# Designing an antibody Fv against a halobacterial output domain

Our target was the halobacterial output domain-containing protein from Halobacteriales.

Target sequence: MSSTARDRPQSAHVFVRTEHESLSDTVVRAVSTASGLAATPSSDADLSLDPLYTVIDPDALDTMFAGGAGAGTVTFDYHGYTVTAHGSGRVVLDA

Starting Fv, with heavy chain (HC) and light chain (LC) each numbered sequentially: VH: EVQLVESGGGLVKPGGSLKLSCTASGFTFSDYSMSWVRQTPEKRLEWVAFIFPNVDNEYYPDTVKGRFTISRDNAENTLYLQMSSLKSEDTAIYYCARGKGAEFDYWGLGTTLTVSS VL: DIQMTQSPSSLSASLGGRVTITCKASQDIRNRLAWYQHKPGKGPRLLIHYASKLEPGIPSRFSGSGSGRDYSFSISNLEPEDVATYYCLQHKQGYSFGAGTKLELK

Predicted starting complex, target first:
Amino acid sequence: MSSTARDRPQSAHVFVRTEHESLSDTVVRAVSTASGLAATPSSDADLSLDPLYTVIDPDALDTMFAGGAGAGTVTFDYHGYTVTAHGSGRVVLDA
Amino acid sequence: EVQLVESGGGLVKPGGSLKLSCTASGFTFSDYSMSWVRQTPEKRLEWVAFIFPNVDNEYYPDTVKGRFTISRDNAENTLYLQMSSLKSEDTAIYYCARGKGAEFDYWGLGTTLTVSS
Amino acid sequence: DIQMTQSPSSLSASLGGRVTITCKASQDIRNRLAWYQHKPGKGPRLLIHYASKLEPGIPSRFSGSGSGRDYSFSISNLEPEDVATYYCLQHKQGYSFGAGTKLELK
């Protein structure tokens, strides 16, 4: 049955902000984990994420969602994913 | 040079509606978050709405949520504020502001809304 | 909501002098604070971002400092063009402005 494709865990595409993270940190962690690229550059490798500010303003993102229970979402493209960040702290990646 | 020019202010009765516009020039409008901030007659500044470069990514304080809608037309370099169910406390000078990080680095000269019976 | 208590509401100082304005937040805002200058008939002008960082093109006689809940803004060597109202803005959680400080020259 084609609907059994949902038997596979889908949580690998969903990340939740921890209490020690801002939402922008969660986005970076999510994309780093999914892509295998390092969250920050190293001097000897170019295998890292482009800075998040190249696609969305991370400080504005954090300002808008600091309360953690807000409605709303923001959607943008980053490293080949369509990223959806939720006011709840949920970050969803769609390739 | 960066320019933001607001328009559309006027006199409206309580319960009425009005749409403000802000025309941007001197920068790539579609790359920037934008905001509306108002100054009340008491000279207080109040944030009213914020929008990311992508449409449908907008935010409001509780005081205007459900009554005001911020939107943008990136092709026309124009920011909008649709206001409805206007109250006397919405009387203010409304500024268009460009986002830089979480702060606002350029502002227009403002357009005045008066809500009065 | 984060409330910003700005003091004083007004002040008067001599040309060439120095003034200090304060903002106190109702909670720790981790330097998410900006300072603005506002003159009648114009839009506000960003002077200081992230509590202490001078915006490019702003004279160095403007400065900001502070941390946690307590922030200060100073103008040294006051000039006639500094006559304005000054506002702090917190952006730790949403946006809240201080009530403003009107600066006049003696």
């Amino acid at each position: 049955m084609s609907s059994t494709a949902r038997d596979r865990p889908q949580s690998a595409h969903v990340f939740v902000r921890t209490e020690h993270e801002s939402l922008s940190d969660t986005v970076v962690r999510a994309v780093s984990t999914a892509s295998g690229l390092a969250a920050t550059p190293s001097s000897d490798a170019d295998l890292s994420l482009d800075p998040l500010y190249t696609v969305i303003d991370p400080d504005a993102l954090d300002t808008m969602f600091a309360g953690g229970a807000g409605a709303g979402t923001v959607t943008f493209d980053y490293h080949g994913y369509t990223v959806t960040a939720h006011g709840s702290g949920r970050v969803v990646l769609d390739a | 040079e960066v320019q933001l020019v607001e328009s559309g202010g006027g006199l409206v009765k309580p319960g009425g509606s009005l749409k403000l516009s802000c025309t941007a020039s001197g920068f790539t409008f579609s790359d920037y978050s934008m905001s509306w901030v108002r100054q009340t007659p008491e000279k207080r500044l109040e944030w009213v709405a914020f929008i990311f470069p992508n449409v449908d990514n907008e935010y409001y304080p509780d005081t205007v949520k459900g009554r005001f809608t911020i939107s943008r037309d990136n092709a026309e370099n124009t920011l909008y504020l649709q206001m409805s169910s206007l109250k006397s406390e919405d009387t203010a000078i409304y500024y268009c502001a460009r986002g830089k990080g979480a702060e606002f680095d350029y502002w227009g000269l403002g357009t005045t809304l008066t809500v009065s019976s | 909501d984060i409330q910003m208590t700005q003091s004083p509401s007004s002040l008067s100082a001599s040309l060439g002098g120095r003034v200090t304005i304060t903002c106190k937040a109702s909670q720790d805002i981790r330097n998410r604070l900006a300072w603005y200058q506002h003159k009648p008939g114009k839009g506000p002008r960003l002077l200081i971002h992230y509590a202490s960082k001078l915006e490019p093109g702003i004279p160095s006689r403007f400065s900001g400092s502070g941390s946690g809940r307590d922030y200060s803004f100073s103008i040294s060597n006051l000039e006639p063009e500094d006559v304005a109202t000054y506002y702090c803005l917190q952006h730790k959680q949403g946006y809240s402005f201080g009530a403003g400080t009107k600066l006049e020259l003696k």

Every structure and every gain or loss in binding here was computed, and none was checked by experiment.

## Around the target helix and D57

We began with HC F50V and LC G94E. Applied to the starting design, our first incumbent, the pair was predicted to strongly disfavor binding. HC F50, in CDR-H2, had rested against target A60 and M64, while LC G94, in CDR-L3, had shared a backbone hydrogen bond with target T63. The variant could not be placed reliably, so either the lost ring or the replaced glycine may have been responsible. We kept neither mutation.

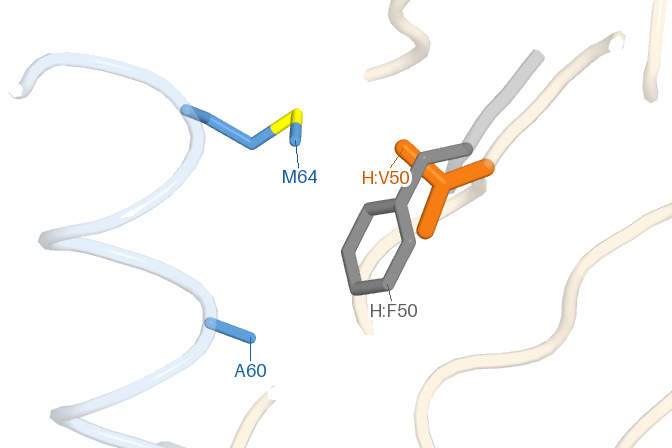
HC F50V beside target A60 and M64, with the old side chain gray, the new one orange and the target's residues blue. The close-ups each come from a single predicted structure, whose polar contacts are dashed; the text follows the consensus of the predictions, so the two can differ.

With HC A102G engineered into CDR-H3, the target was expected to find the Fv a tighter partner. The alanine had leaned on target D59, whereas the glycine made a backbone hydrogen bond to target D57. Perhaps removing the methyl group let this version of the loop settle more comfortably. The variant became the incumbent.

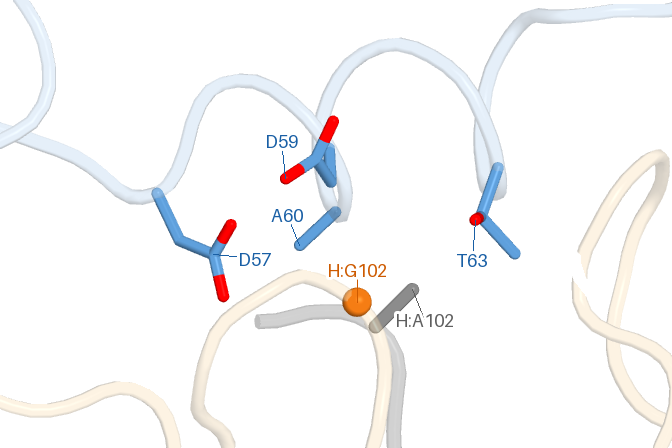
HC A102G with target D57, D59, A60 and T63.

The model said that HC G99D, in the same loop, greatly weakened the interface. The glycine had only grazed target D57, and the aspartate now put a second negative charge beside it. HC G102 lost its bond to that residue, and HC F52 lost contact with target M64. Repulsion or lost glycine flexibility could have disturbed the loop, and the incumbent stayed.

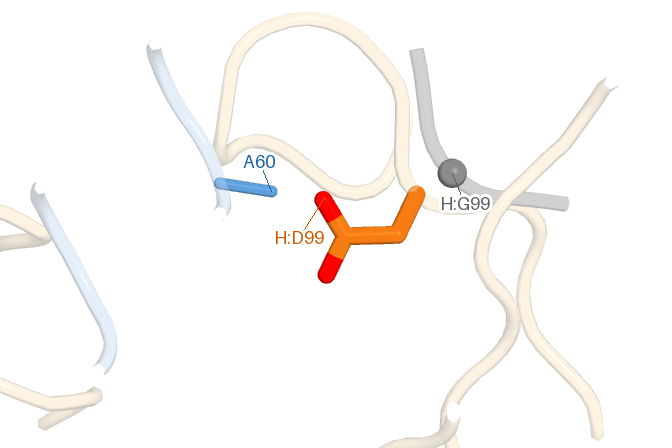
HC G99D with target A60.

Applied to the incumbent, HC F52L with LC Y50W heavily disfavored predicted binding. The ring of HC F52 had covered a hydrophobic patch of target I56, A60, L61, M64 and V74, and LC Y50, in CDR-L2, had hydrogen-bonded to target D59. Leucine offers less surface and tryptophan lacks the hydroxyl, but without a dependable structure those remained guesses. Both mutations were dropped.

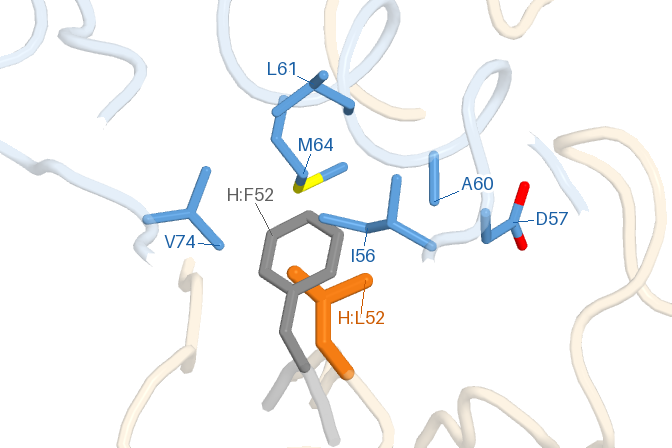
HC F52L among target I56, A60, L61, M64 and V74.

## The target's aspartates and the neighboring hydrophobic patch

Once HC S33D and LC H91R were built in, the target had, by prediction, a tighter partner. In CDR-L3, the arginine kept the histidine's backbone hydrogen bond to target T63 and added packing and a salt bridge with target D59. In CDR-H1, where serine had made no lasting contact, HC D33 lay against target D57 despite their like charges.

Meanwhile, LC Y50 gave up its bond to target D59, and HC F52 its contact with target M64. The salt bridge was a tempting explanation for the gain, but neither mutation was tested alone. We carried both forward.

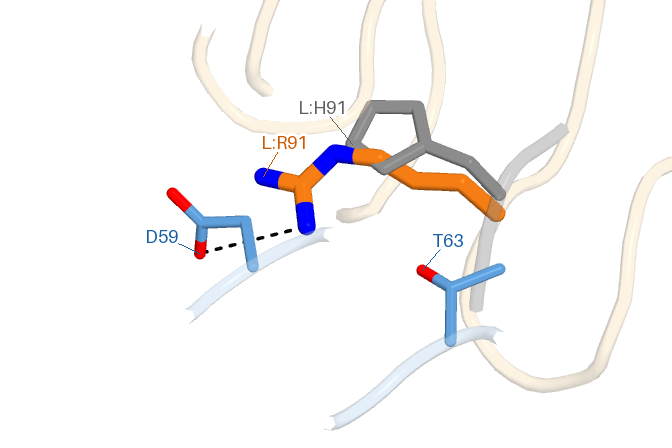
LC H91R with target D59 and T63.

According to the model, HC G101R/G102R with LC R91A severely weakened the interface. Both HC glycines had bonded through their backbones to target D57, and LC R91 had paired with target D59. No trustworthy complex emerged. Crowding in CDR-H3 and removal of the salt bridge were both plausible causes, and we stayed with the incumbent.

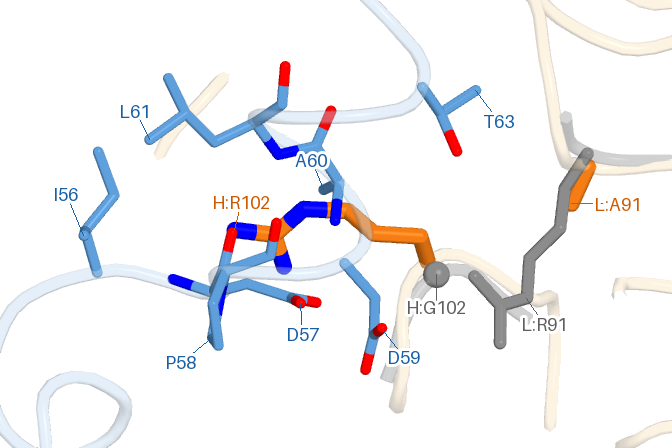
HC G102R and LC R91A, overlaid on the earlier design's pose, near target D57, D59, A60 and T63.

Next came HC F50I/F52I, which was computed to disfavor binding sharply. Between them, these CDR-H2 rings had touched target I56, A60, L61, M64 and V74. Isoleucine is hydrophobic too, yet the variant found no convincing fit and was discarded. That suggested that the reach or flat shape of at least one ring mattered.

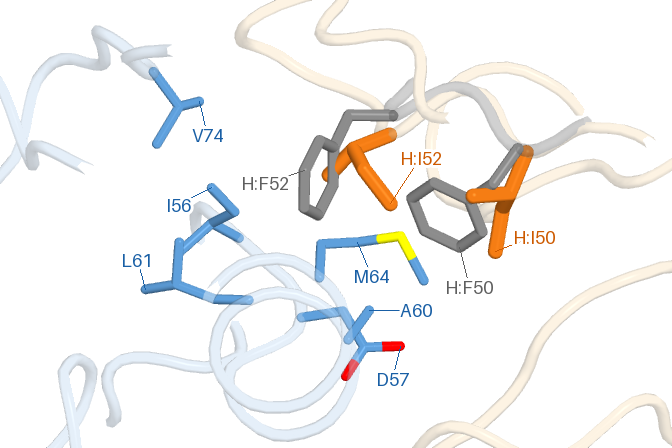
HC F50I/F52I, overlaid on the earlier design's pose, with target I56, A60, L61, M64 and V74.

With HC G102S installed, the target was expected to find the Fv a much looser partner. Locally, things looked attractive: the serine kept the backbone bond to target D57, touched target D59 and hydrogen-bonded to target T63. But the Fv shifted, and framework residue HC W47 came away from target M64. Accommodating the serine apparently cost more than its contacts repaid, so the glycine stayed.

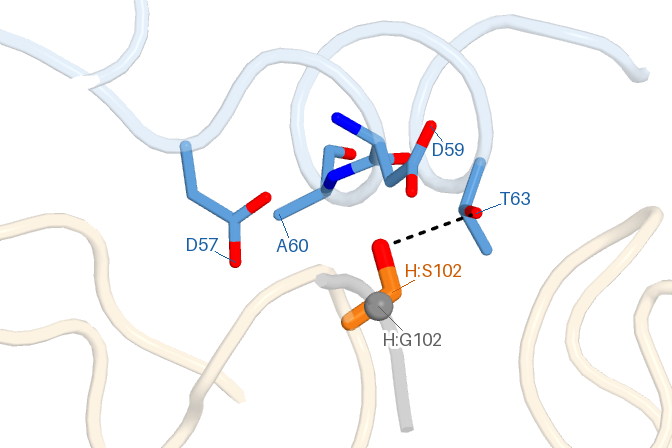
HC G102S beside target D57, D59, A60 and T63.

## The end of the helix and the target strand

In the model, HC Y59S with LC Q93H weakened the interface. HC Y59, in CDR-H2, had spanned target M64 and F65, but serine reached only M64. Likewise, LC Q93 had lain against target A66 and G67, but histidine held only A66. Thinner coverage at either site could have explained the result, and we set the pair aside.

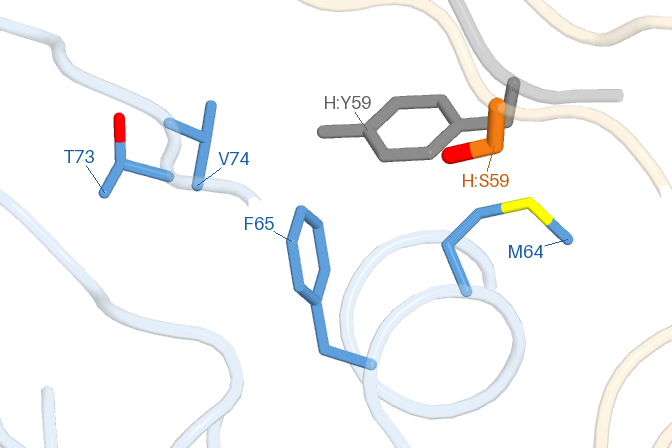
HC Y59S with target M64, F65, T73 and V74.

Applied to the incumbent, HC N57K was predicted to be roughly binding-neutral. This CDR-H2 asparagine had touched target V74, in a strand. The longer lysine also reached target T73 and bonded to its backbone, while HC Y59 picked up target A71. In exchange, HC F52 lost target L61, and HC G102 lost its bond to target D57. Gains and losses seemed to cancel, and the incumbent stood.

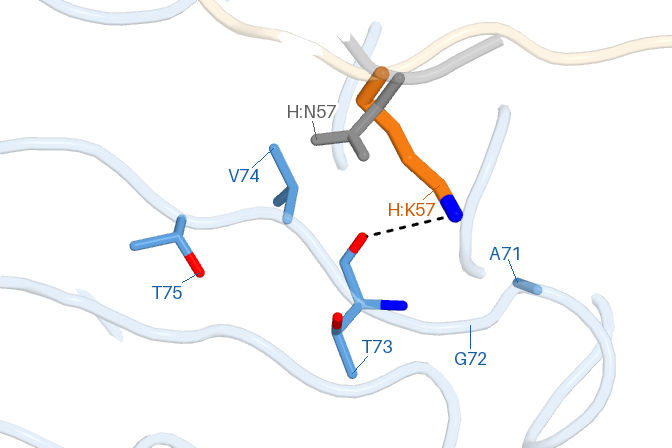
HC N57K alongside target A71 through T75.

Engineering in HC N54R/N57K/G101R gave the target what was modelled as a tighter partner. HC R101 preserved the glycine's backbone bond to target D57 and added a salt bridge to target D59, a natural match for this acidic stretch. HC K57 lay along target T73 and V74 and bonded to the backbone of target A71. HC position 54 made no persistent contact before or after.

Again HC Y59 gained target A71, and HC F52 lost target L61. Since the lysine alone had been about neutral, one or both arginines probably contributed, though we could not separate them. All three mutations entered the incumbent.

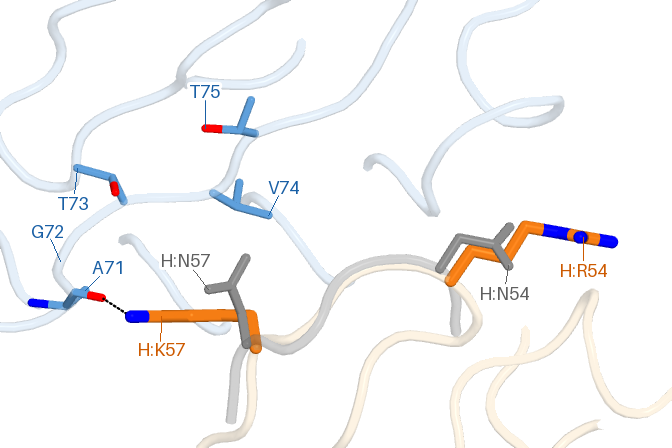
HC N54R/N57K with target A71 through T75.

## The CDR3 loops around target T63

The model said that HC D33K with LC Q93Y/G94Q greatly weakened the interface. You might have expected lysine to help, since it replaced a negative charge beside target D57. But the variant also altered LC Q93, which had contacted target A66 and G67, and LC G94, whose backbone had bonded to target T63. With no reliable structure, we could not assign blame, and we kept none of the three.

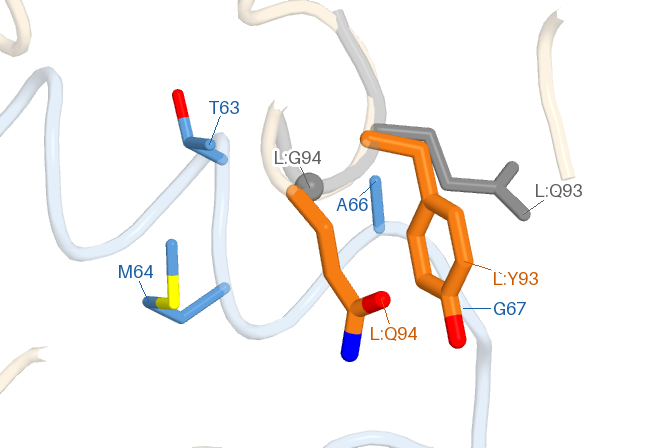
LC Q93Y/G94Q, overlaid on the earlier design's pose, with target T63, M64, A66 and G67.

Applied alone to the incumbent, LC G94L strongly disfavored predicted binding. The glycine had met target T63 backbone to backbone, and with leucine there the complex could not be modelled with confidence. This loop, as it stood, probably needed glycine's small size or unusual backbone angles. The incumbent was unchanged.

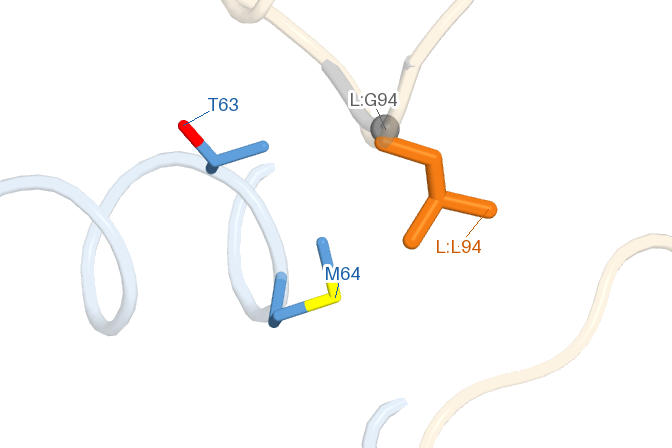
LC G94L, overlaid on the earlier design's pose, beside target T63 and M64.

With HC G102A and LC K92Y introduced, the target was predicted to find the Fv a tighter partner. The restored alanine now kept the backbone bond to target D57 while also touching target D59 and A60. LC Y92, like the lysine before it, only brushed target D62, T63 and A66.

Remember that glycine had beaten alanine at HC position 102 earlier. The changed surroundings, including HC R101, may have reversed that preference, or the tyrosine may have helped in a way the contacts did not reveal. The pair went forward together.

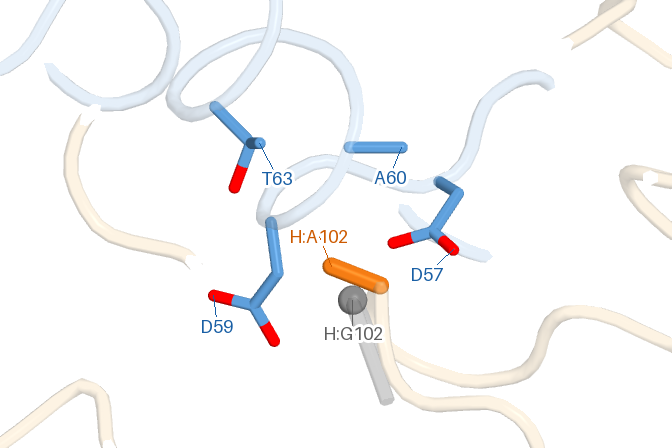
HC G102A with target D57, D59, A60 and T63.

By the model's account, LC R30Y/Q93G/G94L weakened the interface. LC position 30, in CDR-L1, had no stable contact either way. LC G93 merely skimmed target T63 and A66, where glutamine had rested on target A66 and G67. This time LC L94 retained the backbone bond to target T63 and reached target M64 and A69, and LC Y92 settled against target A66.

However, HC W47 lost target M64, and HC Y59 lost both its packing and its hydrogen bond with target A71. A neighboring glycine may have made the leucine easier to accommodate, but the incumbent held.

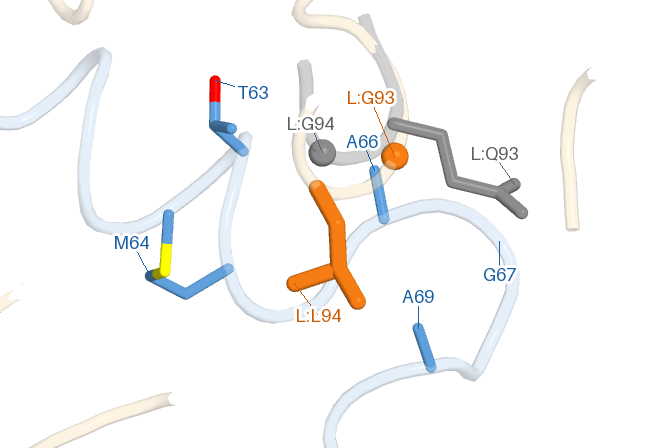
LC Q93G/G94L with target T63, M64, A66, G67 and A69.

## The interface as a whole

So the best design carried HC S33D/N54R/N57K/G101R and LC H91R/K92Y, with HC position 102 back at its original alanine. It was predicted to bind far better than the starting Fv, and its interface was modelled with confidence.

Final sequence: VH: EVQLVESGGGLVKPGGSLKLSCTASGFTFSDYDMSWVRQTPEKRLEWVAFIFPRVDKEYYPDTVKGRFTISRDNAENTLYLQMSSLKSEDTAIYYCARGKRAEFDYWGLGTTLTVSS VL: DIQMTQSPSSLSASLGGRVTITCKASQDIRNRLAWYQHKPGKGPRLLIHYASKLEPGIPSRFSGSGSGRDYSFSISNLEPEDVATYYCLQRYQGYSFGAGTKLELK

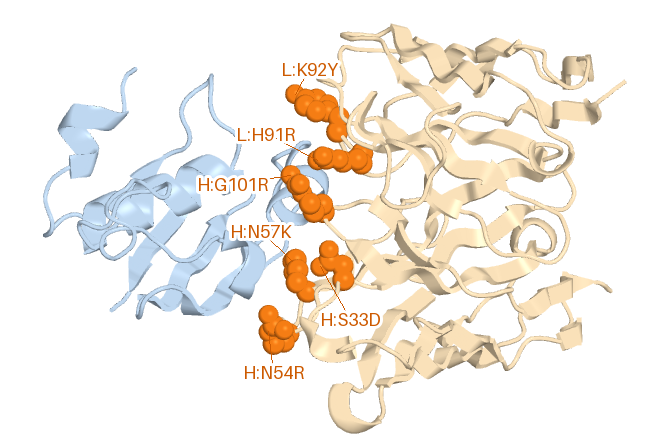
The whole final complex, with the target pale blue, the binder pale orange and the side chains that differ from the start as orange spheres.

What, then, did this target want? The predictions favored aromatic cover over its hydrophobic face, with HC W47, F50 and Y59 and LC Y95 around target M64, and HC F52 on target I56 and A60. They favored designs with arginines at LC 91 and HC 101 beside target D59, although both arrived with other mutations. Backbone hydrogen bonds completed the fit, from HC 101 and 102 to target D57 and from LC 91 and 94 to target T63.

They also favored glycine at LC 94 and HC 99, glycine or alanine at HC 102 depending on the accompanying mutations, and designs that kept LC Q93 against target A66 and G67. The things to avoid, on this computed evidence, were trimming the CDR-H2 aromatics, putting aspartate at HC 99, enlarging LC 94, and going beyond alanine at HC 102, even when the new side chain made extra contacts of its own.